# Mutating a minibinder against a carboxypeptidase regulatory-like domain-containing protein

The target, a carboxypeptidase regulatory-like domain-containing protein from Planctomycetota (possibly a single domain of it): MVTVKGVVKAGGKPVPHCKVGLFPDVEGFDPSKHGYGFGMTNDKGEFEIQHPNGTKGIFPGTYKVTFVAWVDSKGKAIPPETKPSEVPGGVKNLLPSKYEALSDTPERLTVSKEGAEANFDLSTQ

The starting binder, 65 residues long: SEEEKRKIDASVDKTISELRKASPEEYPEIFNEGMAKAFNEHEATGEELKNVYERLAKVVLELLQ

Backbone model:
Amino acid sequence: MVTVKGVVKAGGKPVPHCKVGLFPDVEGFDPSKHGYGFGMTNDKGEFEIQHPNGTKGIFPGTYKVTFVAWVDSKGKAIPPETKPSEVPGGVKNLLPSKYEALSDTPERLTVSKEGAEANFDLSTQ
Amino acid sequence: SEEEKRKIDASVDKTISELRKASPEEYPEIFNEGMAKAFNEHEATGEELKNVYERLAKVVLELLQ
Repeated sequence: MVTVKGVVKAGGKPVPHCKVGLFPDVEGFDPSKHGYGFGMTNDKGEFEIQHPNGTKGIFPGTYKVTFVAWVDSKGKAIPPETKPSEVPGGVKNLLPSKYEALSDTPERLTVSKEGAEANFDLSTQ
Repeated sequence: SEEEKRKIDASVDKTISELRKASPEEYPEIFNEGMAKAFNEHEATGEELKNVYERLAKVVLELLQ
């Protein structure tokens, strides 16, 4: 497995507490050879990808990338470890809904054997 | 919560059923959708997400043998 780190921005601004998902963009998938990557950005929009088992890194390959940034009714990022269902008044996604859906996201990442620096600047519309 | 756990389990069971009916060339799409629903739609994290991955991976590995 190799290291994948980066920054998520939207309209040039860092996106805090943004869930980042990496899903194999391959045919003939074999889970012993391909993996998934998940992360969440900090207050500076920085993230590092880990495997679902909690180990840092991901297998080399090409991935579809999804993004979800939940905010509360005041437009503030929800607290770490808080699920959307636990937020009084509910949540909304700060980002355009296309980034949440595997079928719609335009974002891709190629991870080499050396890893990847995965910097994204997403549309706000 | 117990309702969220039930939703994750039902989603995983459906994904497993789809995998068992599918041919190997369909596995990437079905597996990806199952993981995306768990992570993005049902908010699985930590141990929940690990469990979803392990359950789906076990099924695919069995089917590939």

The site centres on the target's strands, which display Lys19, Phe23 and Phe38, and extends to loops bearing Phe29, Pro31, Tyr36 and Lys83. The binder has three helices. Helix 2 lays Phe31, Met35 and Phe39 across the aromatic surface, helix 3 adds Leu49 and Tyr53, and helix 1 reaches the target through Glu4.

Every structure and every effect on binding described here is predicted by computation, not measured. Each candidate is made from the template, the best design so far, and compared with it.

## p.Glu43Gly

With p.Glu43Gly, the modelled interaction gets stronger. Binder Glu43, in the loop between helices 2 and 3, forms a salt bridge with target Lys19, hydrogen-bonds to target Trp70 and rests against that ring and target Pro84. Glycine trades all this for a backbone hydrogen bond to target Lys83, which loses its salt bridge to binder Glu4. Since good-looking contacts disappear, the loop probably benefits from glycine's small size or backbone freedom. This candidate becomes the template.

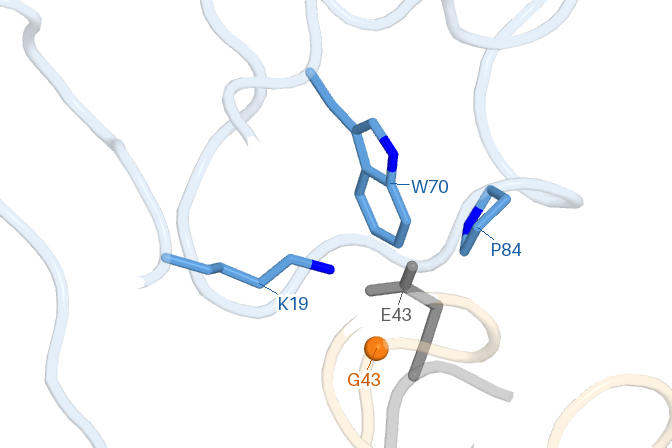
Binder p.Glu43Gly beside target Lys19, Trp70 and Pro84, with the old side chain gray, the new residue orange and target residues blue. Each close-up shows one of several predicted models, with close polar atoms joined by dashes; only those that persist from model to model count as bonds in the text.

## p.Asn32Ser

The mutation p.Asn32Ser leaves predicted binding about the same. On helix 2, binder Asn32 touches target Phe23 and Tyr36 and hydrogen-bonds to Tyr36 and the target's Pro24 backbone. The shorter serine loses the Pro24 bond but adds one from its own backbone to Tyr36, apparently an even exchange. The template keeps asparagine.

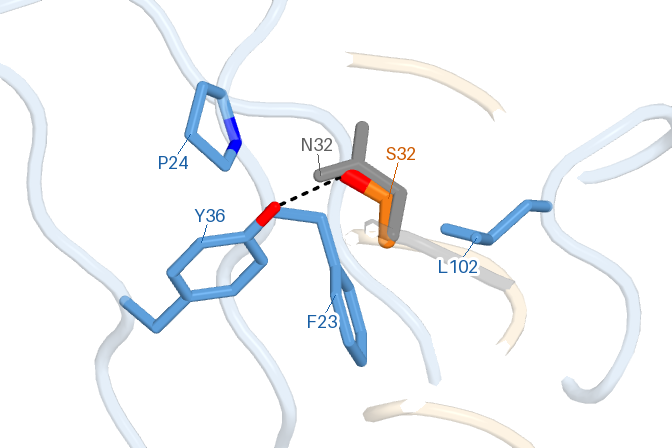
Binder p.Asn32Ser among target Phe23, Pro24, Tyr36 and Leu102.

## p.Thr45Trp

The p.Thr45Trp candidate comes out ahead in the prediction. Binder Thr45, in the same loop as Gly43, only grazes target Pro80 and Lys83. Tryptophan reaches a different patch, lying against target Phe38, Gly39, Met40 and Gln50. Burying this surface under a broad indole ring plausibly outweighs the loss of backbone hydrogen bonds from binder Phe39 and Asn40 to target Lys19. Trp45 joins the template.

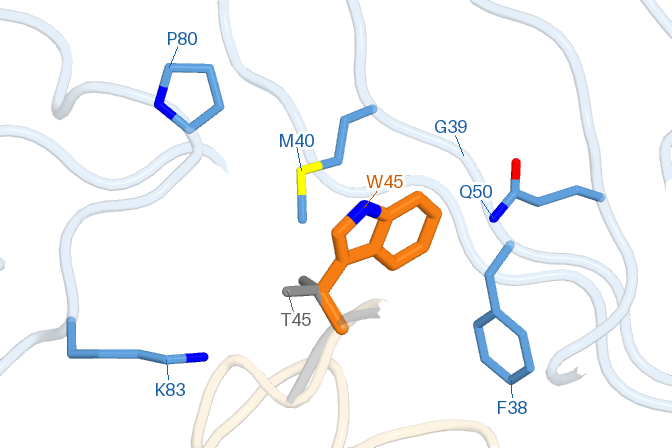
Binder p.Thr45Trp with target Phe38, Gly39, Met40, Gln50, Pro80 and Lys83.

## p.Ala44Arg

The loop mutation p.Ala44Arg is predicted to be harmless, without being an improvement. Binder Ala44 scarcely reaches target Lys83. Arginine makes fuller contact but brings positive charges together, and binder Gly43 loses its hydrogen bond to that lysine. New contacts elsewhere, including binder Pro28 with target Val26, may offset these costs. Ala44 stays.

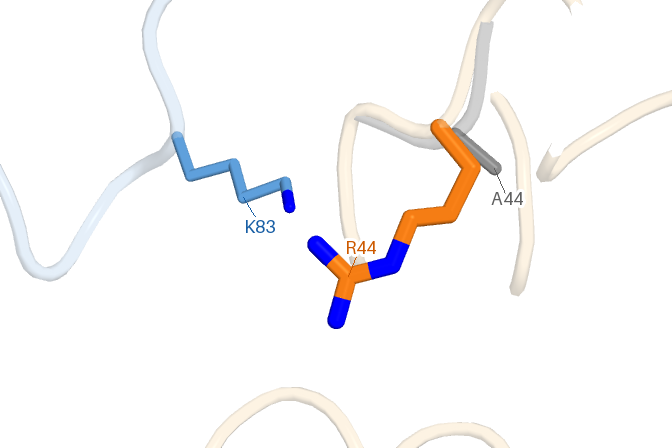
Binder p.Ala44Arg next to target Lys83.

## p.Lys50Thr

Predicted binding hardly moves with p.Lys50Thr. On helix 3, binder Lys50 leans against target Asn53. Threonine preserves that contact and adds a hydrogen bond to the backbone of target Pro52. Such a bond can simply replace bonds to water, which may be why it brings no clear gain. The template is unchanged.

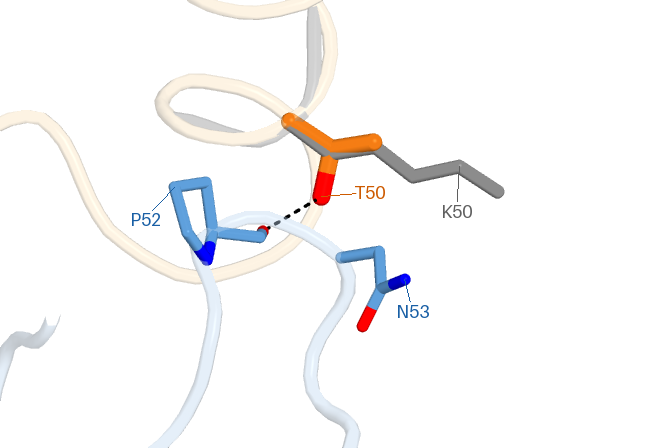
Binder p.Lys50Thr beside target Pro52 and Asn53.

## p.Tyr53Lys

With p.Tyr53Lys, predicted binding is weaker. The ring of binder Tyr53, on helix 3, nestles among target Tyr36, His51 and Pro52. Lysine retains only the Tyr36 contact, and binder Asn32 also parts from target Phe23. A flexible, charged chain seems a poor substitute for a flat ring among these cyclic side chains. Tyr53 is retained.

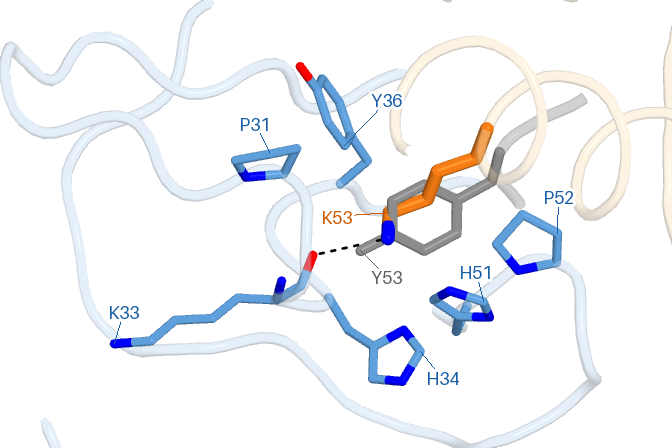
Binder p.Tyr53Lys with target Pro31, Tyr36, His51 and Pro52.

## p.Phe39Ile

The p.Phe39Ile candidate comes out behind in the prediction. Binder Phe39 extends from helix 2 across target Lys19, Val20, Gly21 and Phe38, whereas isoleucine meets only Phe38. Binder Trp45 also loses touch with target Met40. Hydrophobicity alone appears insufficient: the branched side chain lacks the reach and flat face to cover these strands. The template keeps Phe39.

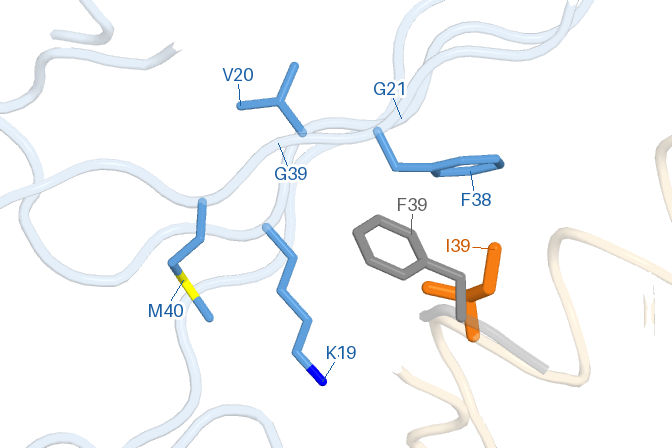
Binder p.Phe39Ile against target Lys19, Val20, Gly21 and Phe38.

## p.Trp45Glu

The mutation p.Trp45Glu is predicted to be harmful. The binder loop gives up tryptophan's contacts with target Phe38, Gly39, Met40 and Gln50, and glutamate merely brushes target Pro80 and Glu81. Uncovering the largely nonpolar patch is the likely cost, and a carboxylate has little to gain near another acid. Trp45 remains.

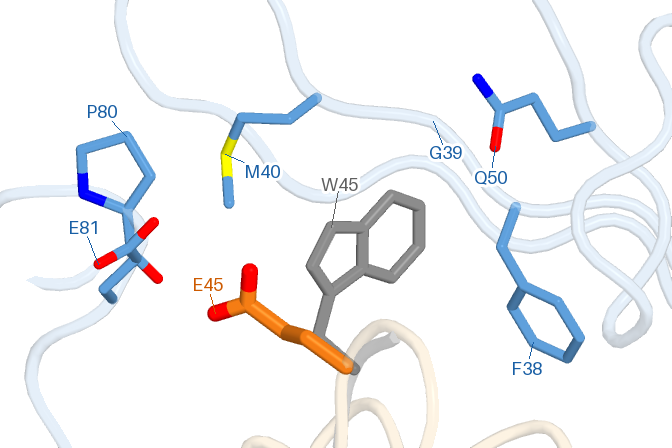
Binder p.Trp45Glu with target Phe38, Met40, Gln50, Pro80 and Glu81.

## p.Glu41Asp

The p.Glu41Asp candidate draws level with the template in the prediction. Binder Glu41, late in helix 2, makes only glancing contact with target Trp70. Aspartate is similarly peripheral, skimming target Trp70 and Pro84. Shortening the side chain while preserving its charge seems to disturb little. Glu41 stays.

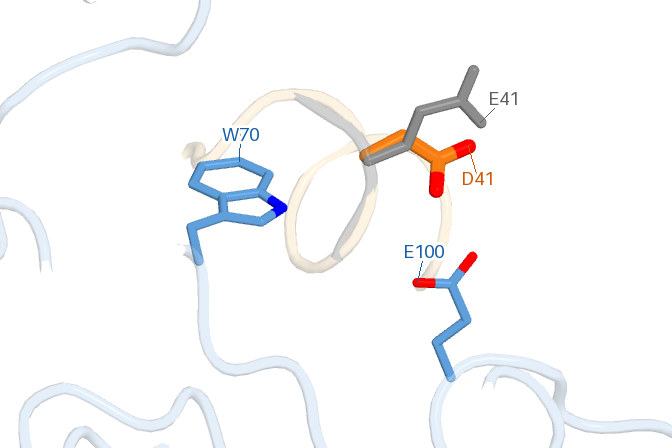
Binder p.Glu41Asp near target Trp70 and Glu100.

## p.Gly43His

The modelled interaction gets weaker with p.Gly43His. Histidine keeps binder Gly43's backbone hydrogen bond to target Lys83, touches target Lys19 and Trp70, and hydrogen-bonds to Lys19 and the target's Pro80 backbone. These richer contacts do not explain the result. Both glutamate and histidine trail glycine, suggesting that a sizeable side chain here costs more in loop strain or polar burial than it returns. Gly43 is retained.

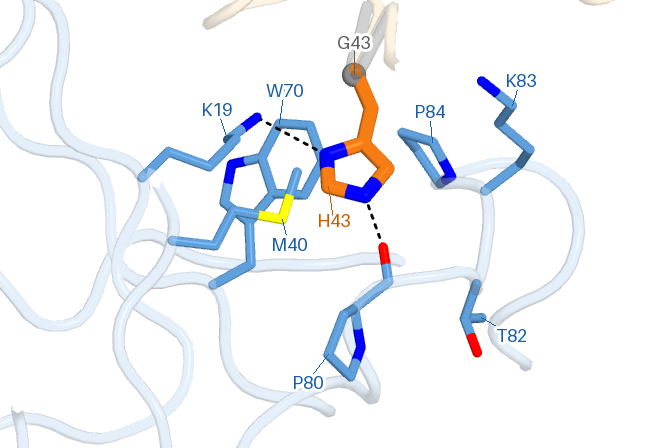
Binder p.Gly43His among target Lys19, Trp70, Pro80 and Lys83.

## p.Glu4Gln

On helix 1, p.Glu4Gln is predicted to be neutral. Like binder Glu4, glutamine touches target Lys83 and hydrogen-bonds to target Ser85, although the bond to that serine's backbone is lost. The template already lacks the starting salt bridge at this position, which may explain why the charge is dispensable. The mutation is not carried forward.

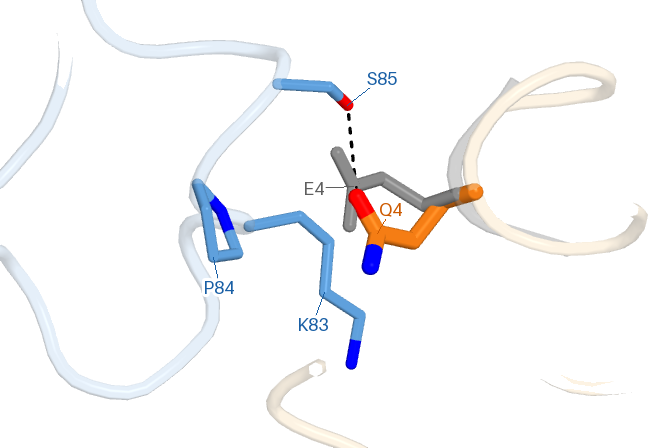
Binder p.Glu4Gln beside target Lys83, Pro84 and Ser85.

## p.Trp45Tyr

Predicted binding is weaker after p.Trp45Tyr. Where binder Trp45 spans target Phe38, Gly39, Met40 and Gln50, tyrosine reaches only Met40. A new contact between binder Lys50 and target Pro52 does not make up the difference. The patch seems to call for the breadth of tryptophan's fused rings, and the template keeps them.

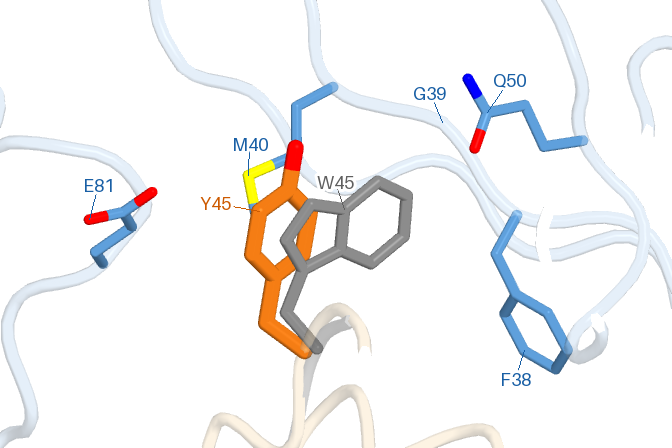
Binder p.Trp45Tyr with target Phe38, Gly39, Met40 and Gln50.

## p.Asn32Ser alongside Trp45

Repeated on the template that carries Trp45, p.Asn32Ser makes little difference to the modelled interaction. Serine still touches and hydrogen-bonds to target Tyr36, but loses asparagine's links to target Phe23 and Pro24. Binder Met35 also separates from Phe23. Holding Tyr36 may be enough for a small residue here. Asn32 stays.

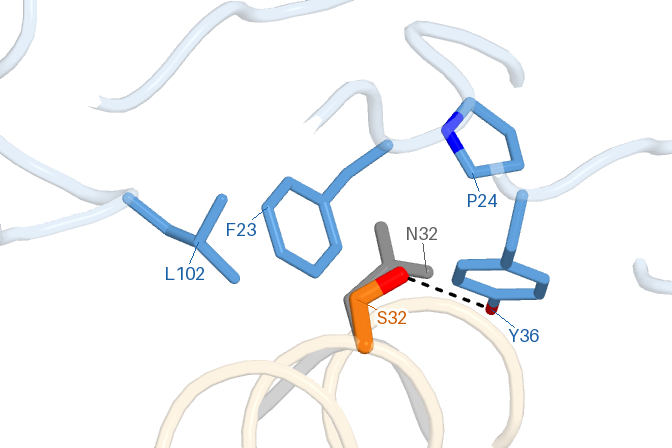
Binder p.Asn32Ser near target Phe23, Pro24, Tyr36 and Leu102.

## p.Pro28Val

The mutation p.Pro28Val is predicted to be helpful. Early in binder helix 2, proline and valine both rest against target Phe29. Elsewhere, binder Leu64 gains contact with target Asp30, while binder Phe39 and Trp45 lose target Gly21 and Gly39, respectively. The contacts offer no clear explanation; valine may fit the ring better or let the helix settle differently. Val28 enters the template.

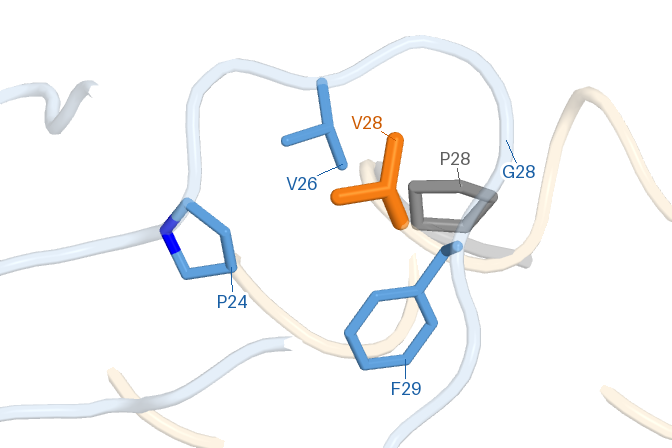
Binder p.Pro28Val beside target Pro24, Val26, Gly28 and Phe29.

## p.Glu41Ala

The p.Glu41Ala candidate comes out far behind in the prediction. Binder Glu41 only skims target Trp70 and Pro84, and alanine even gains a backbone hydrogen bond to target Lys19, so local contacts do not account for the drop. Farther away, binder Ser1 and Glu4 lose hydrogen bonds to target Ser85, and binder Glu33 leaves target Leu102. Since aspartate is tolerated on an earlier template, a negative charge here may help position the binder. Glu41 is retained.

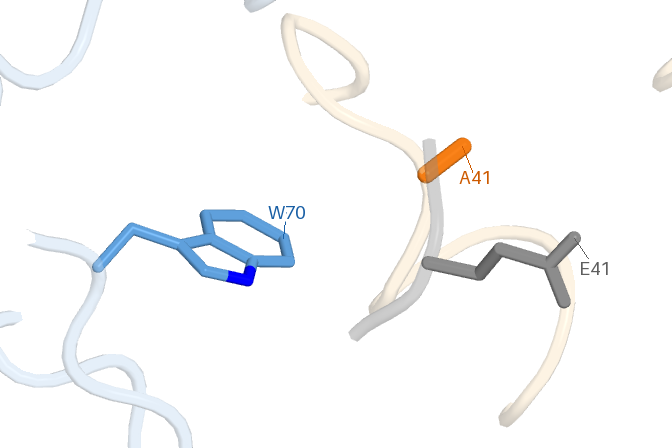
Binder p.Glu41Ala near target Trp70.

## p.Asn32Tyr

With p.Asn32Tyr, the modelled interaction gets much weaker. Tyrosine lies against target Phe23 and Pro24 but forfeits asparagine's hydrogen bonds to target Pro24 and Tyr36. Neighbouring binder Phe31 also loses its contact with Tyr36. The ring probably crowds a space suited to a small polar group, shifting helix 2. The template is unchanged.

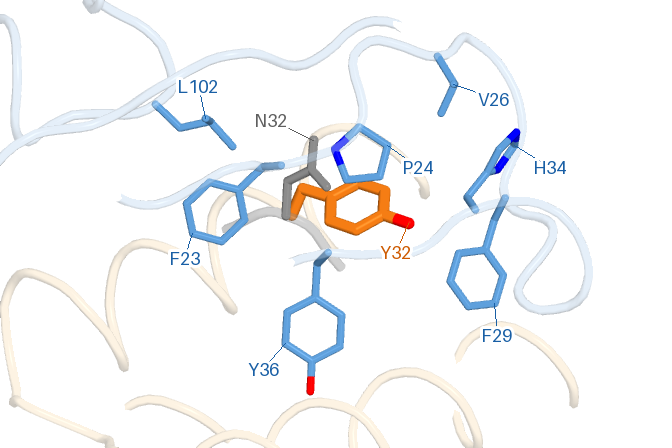
Binder p.Asn32Tyr among target Phe23, Pro24, Phe29 and Tyr36.

## p.Asn32Phe

The mutation p.Asn32Phe is predicted to be very harmful. Phenylalanine touches target Phe23, Pro24 and Phe29, but its side chain cannot replace asparagine's hydrogen bonds. Binder Phe31 loses target Tyr36, and binder Met35 loses target Phe38. Both aromatic substitutions thus appear to make room for themselves at their neighbours' expense. Asn32 remains.

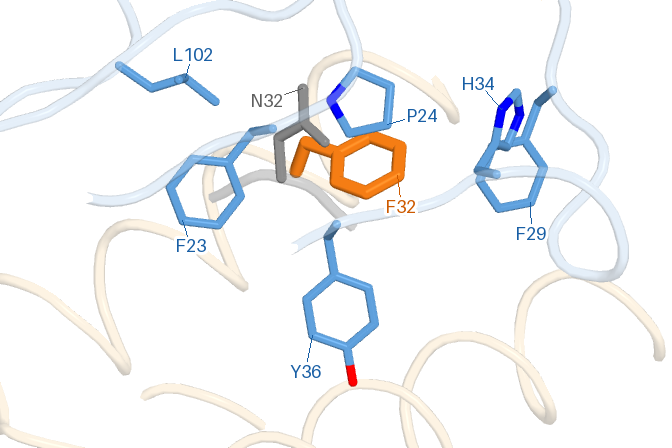
Binder p.Asn32Phe with target Phe23, Pro24, Phe29 and Tyr36.

## p.Asn32Ser alongside Val28

On the template that carries Val28, p.Asn32Ser leaves predicted binding essentially unchanged. Serine loses the bond to target Pro24 but touches target Phe23 and Tyr36, bonding to the latter through both side chain and backbone. Binder Met35 and Tyr53 shed some contacts without evident cost. Unlike the aromatic replacements, serine preserves hydrogen bonding to Tyr36 in every background tried, which may explain its tolerance. The template keeps Asn32.

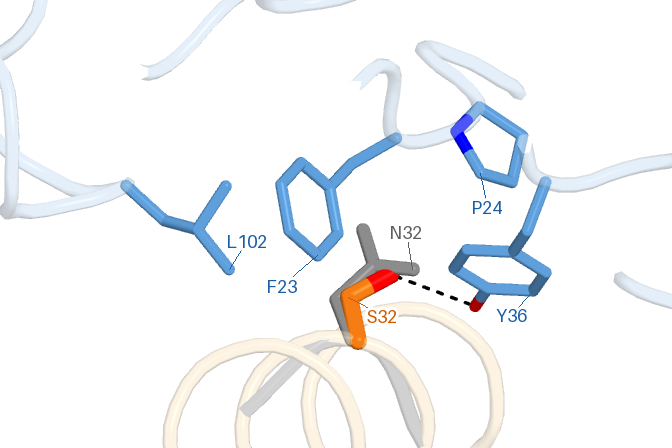
Binder p.Asn32Ser beside target Phe23, Pro24, Tyr36 and Leu102.

## p.Pro28Val/p.Glu43Gly/p.Thr45Trp

The best design overall: SEEEKRKIDASVDKTISELRKASPEEYVEIFNEGMAKAFNEHGAWGEELKNVYERLAKVVLELLQ

It carries p.Pro28Val/p.Glu43Gly/p.Thr45Trp. Its predicted binding is far stronger than the starting binder's, and its interface is modelled with confidence.

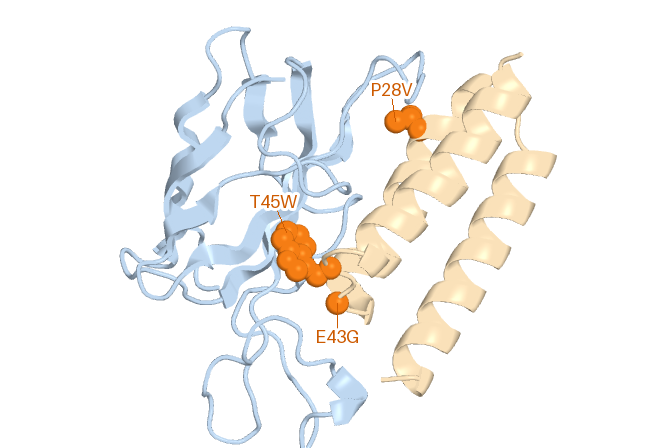
The final complex, with the target pale blue, the binder pale orange and the side chains changed by p.Pro28Val/p.Glu43Gly/p.Thr45Trp as orange spheres.

## What this target wants from a binder

The predictions favor broad rings at particular binder positions: Phe39 over the target's strands, Trp45 against target Phe38, Met40 and Gln50, and Tyr53 among target Tyr36, His51 and Pro52. They also prefer valine to proline at binder position 28, and glycine at loop position 43. Binder position 32 suits a small polar residue, asparagine or serine, that hydrogen-bonds to target Tyr36, while position 41 suits an acid. Binder Phe31, Met35, Ala36 and Leu49 supply further nonpolar contact, and Asn40 supplies hydrogen bonds, though no candidate tests them.

The substitutions tried at binder positions 4, 44 and 50 change little. The predictions argue against aromatic bulk at 32, isoleucine at 39, alanine at 41, glutamate or histidine at 43, lysine at 53, and threonine, glutamate or tyrosine at 45. Overall, they favor covering the target's nonpolar surface with large, flat side chains while keeping binder positions 32 and 43 small, even where a larger residue offers new contacts.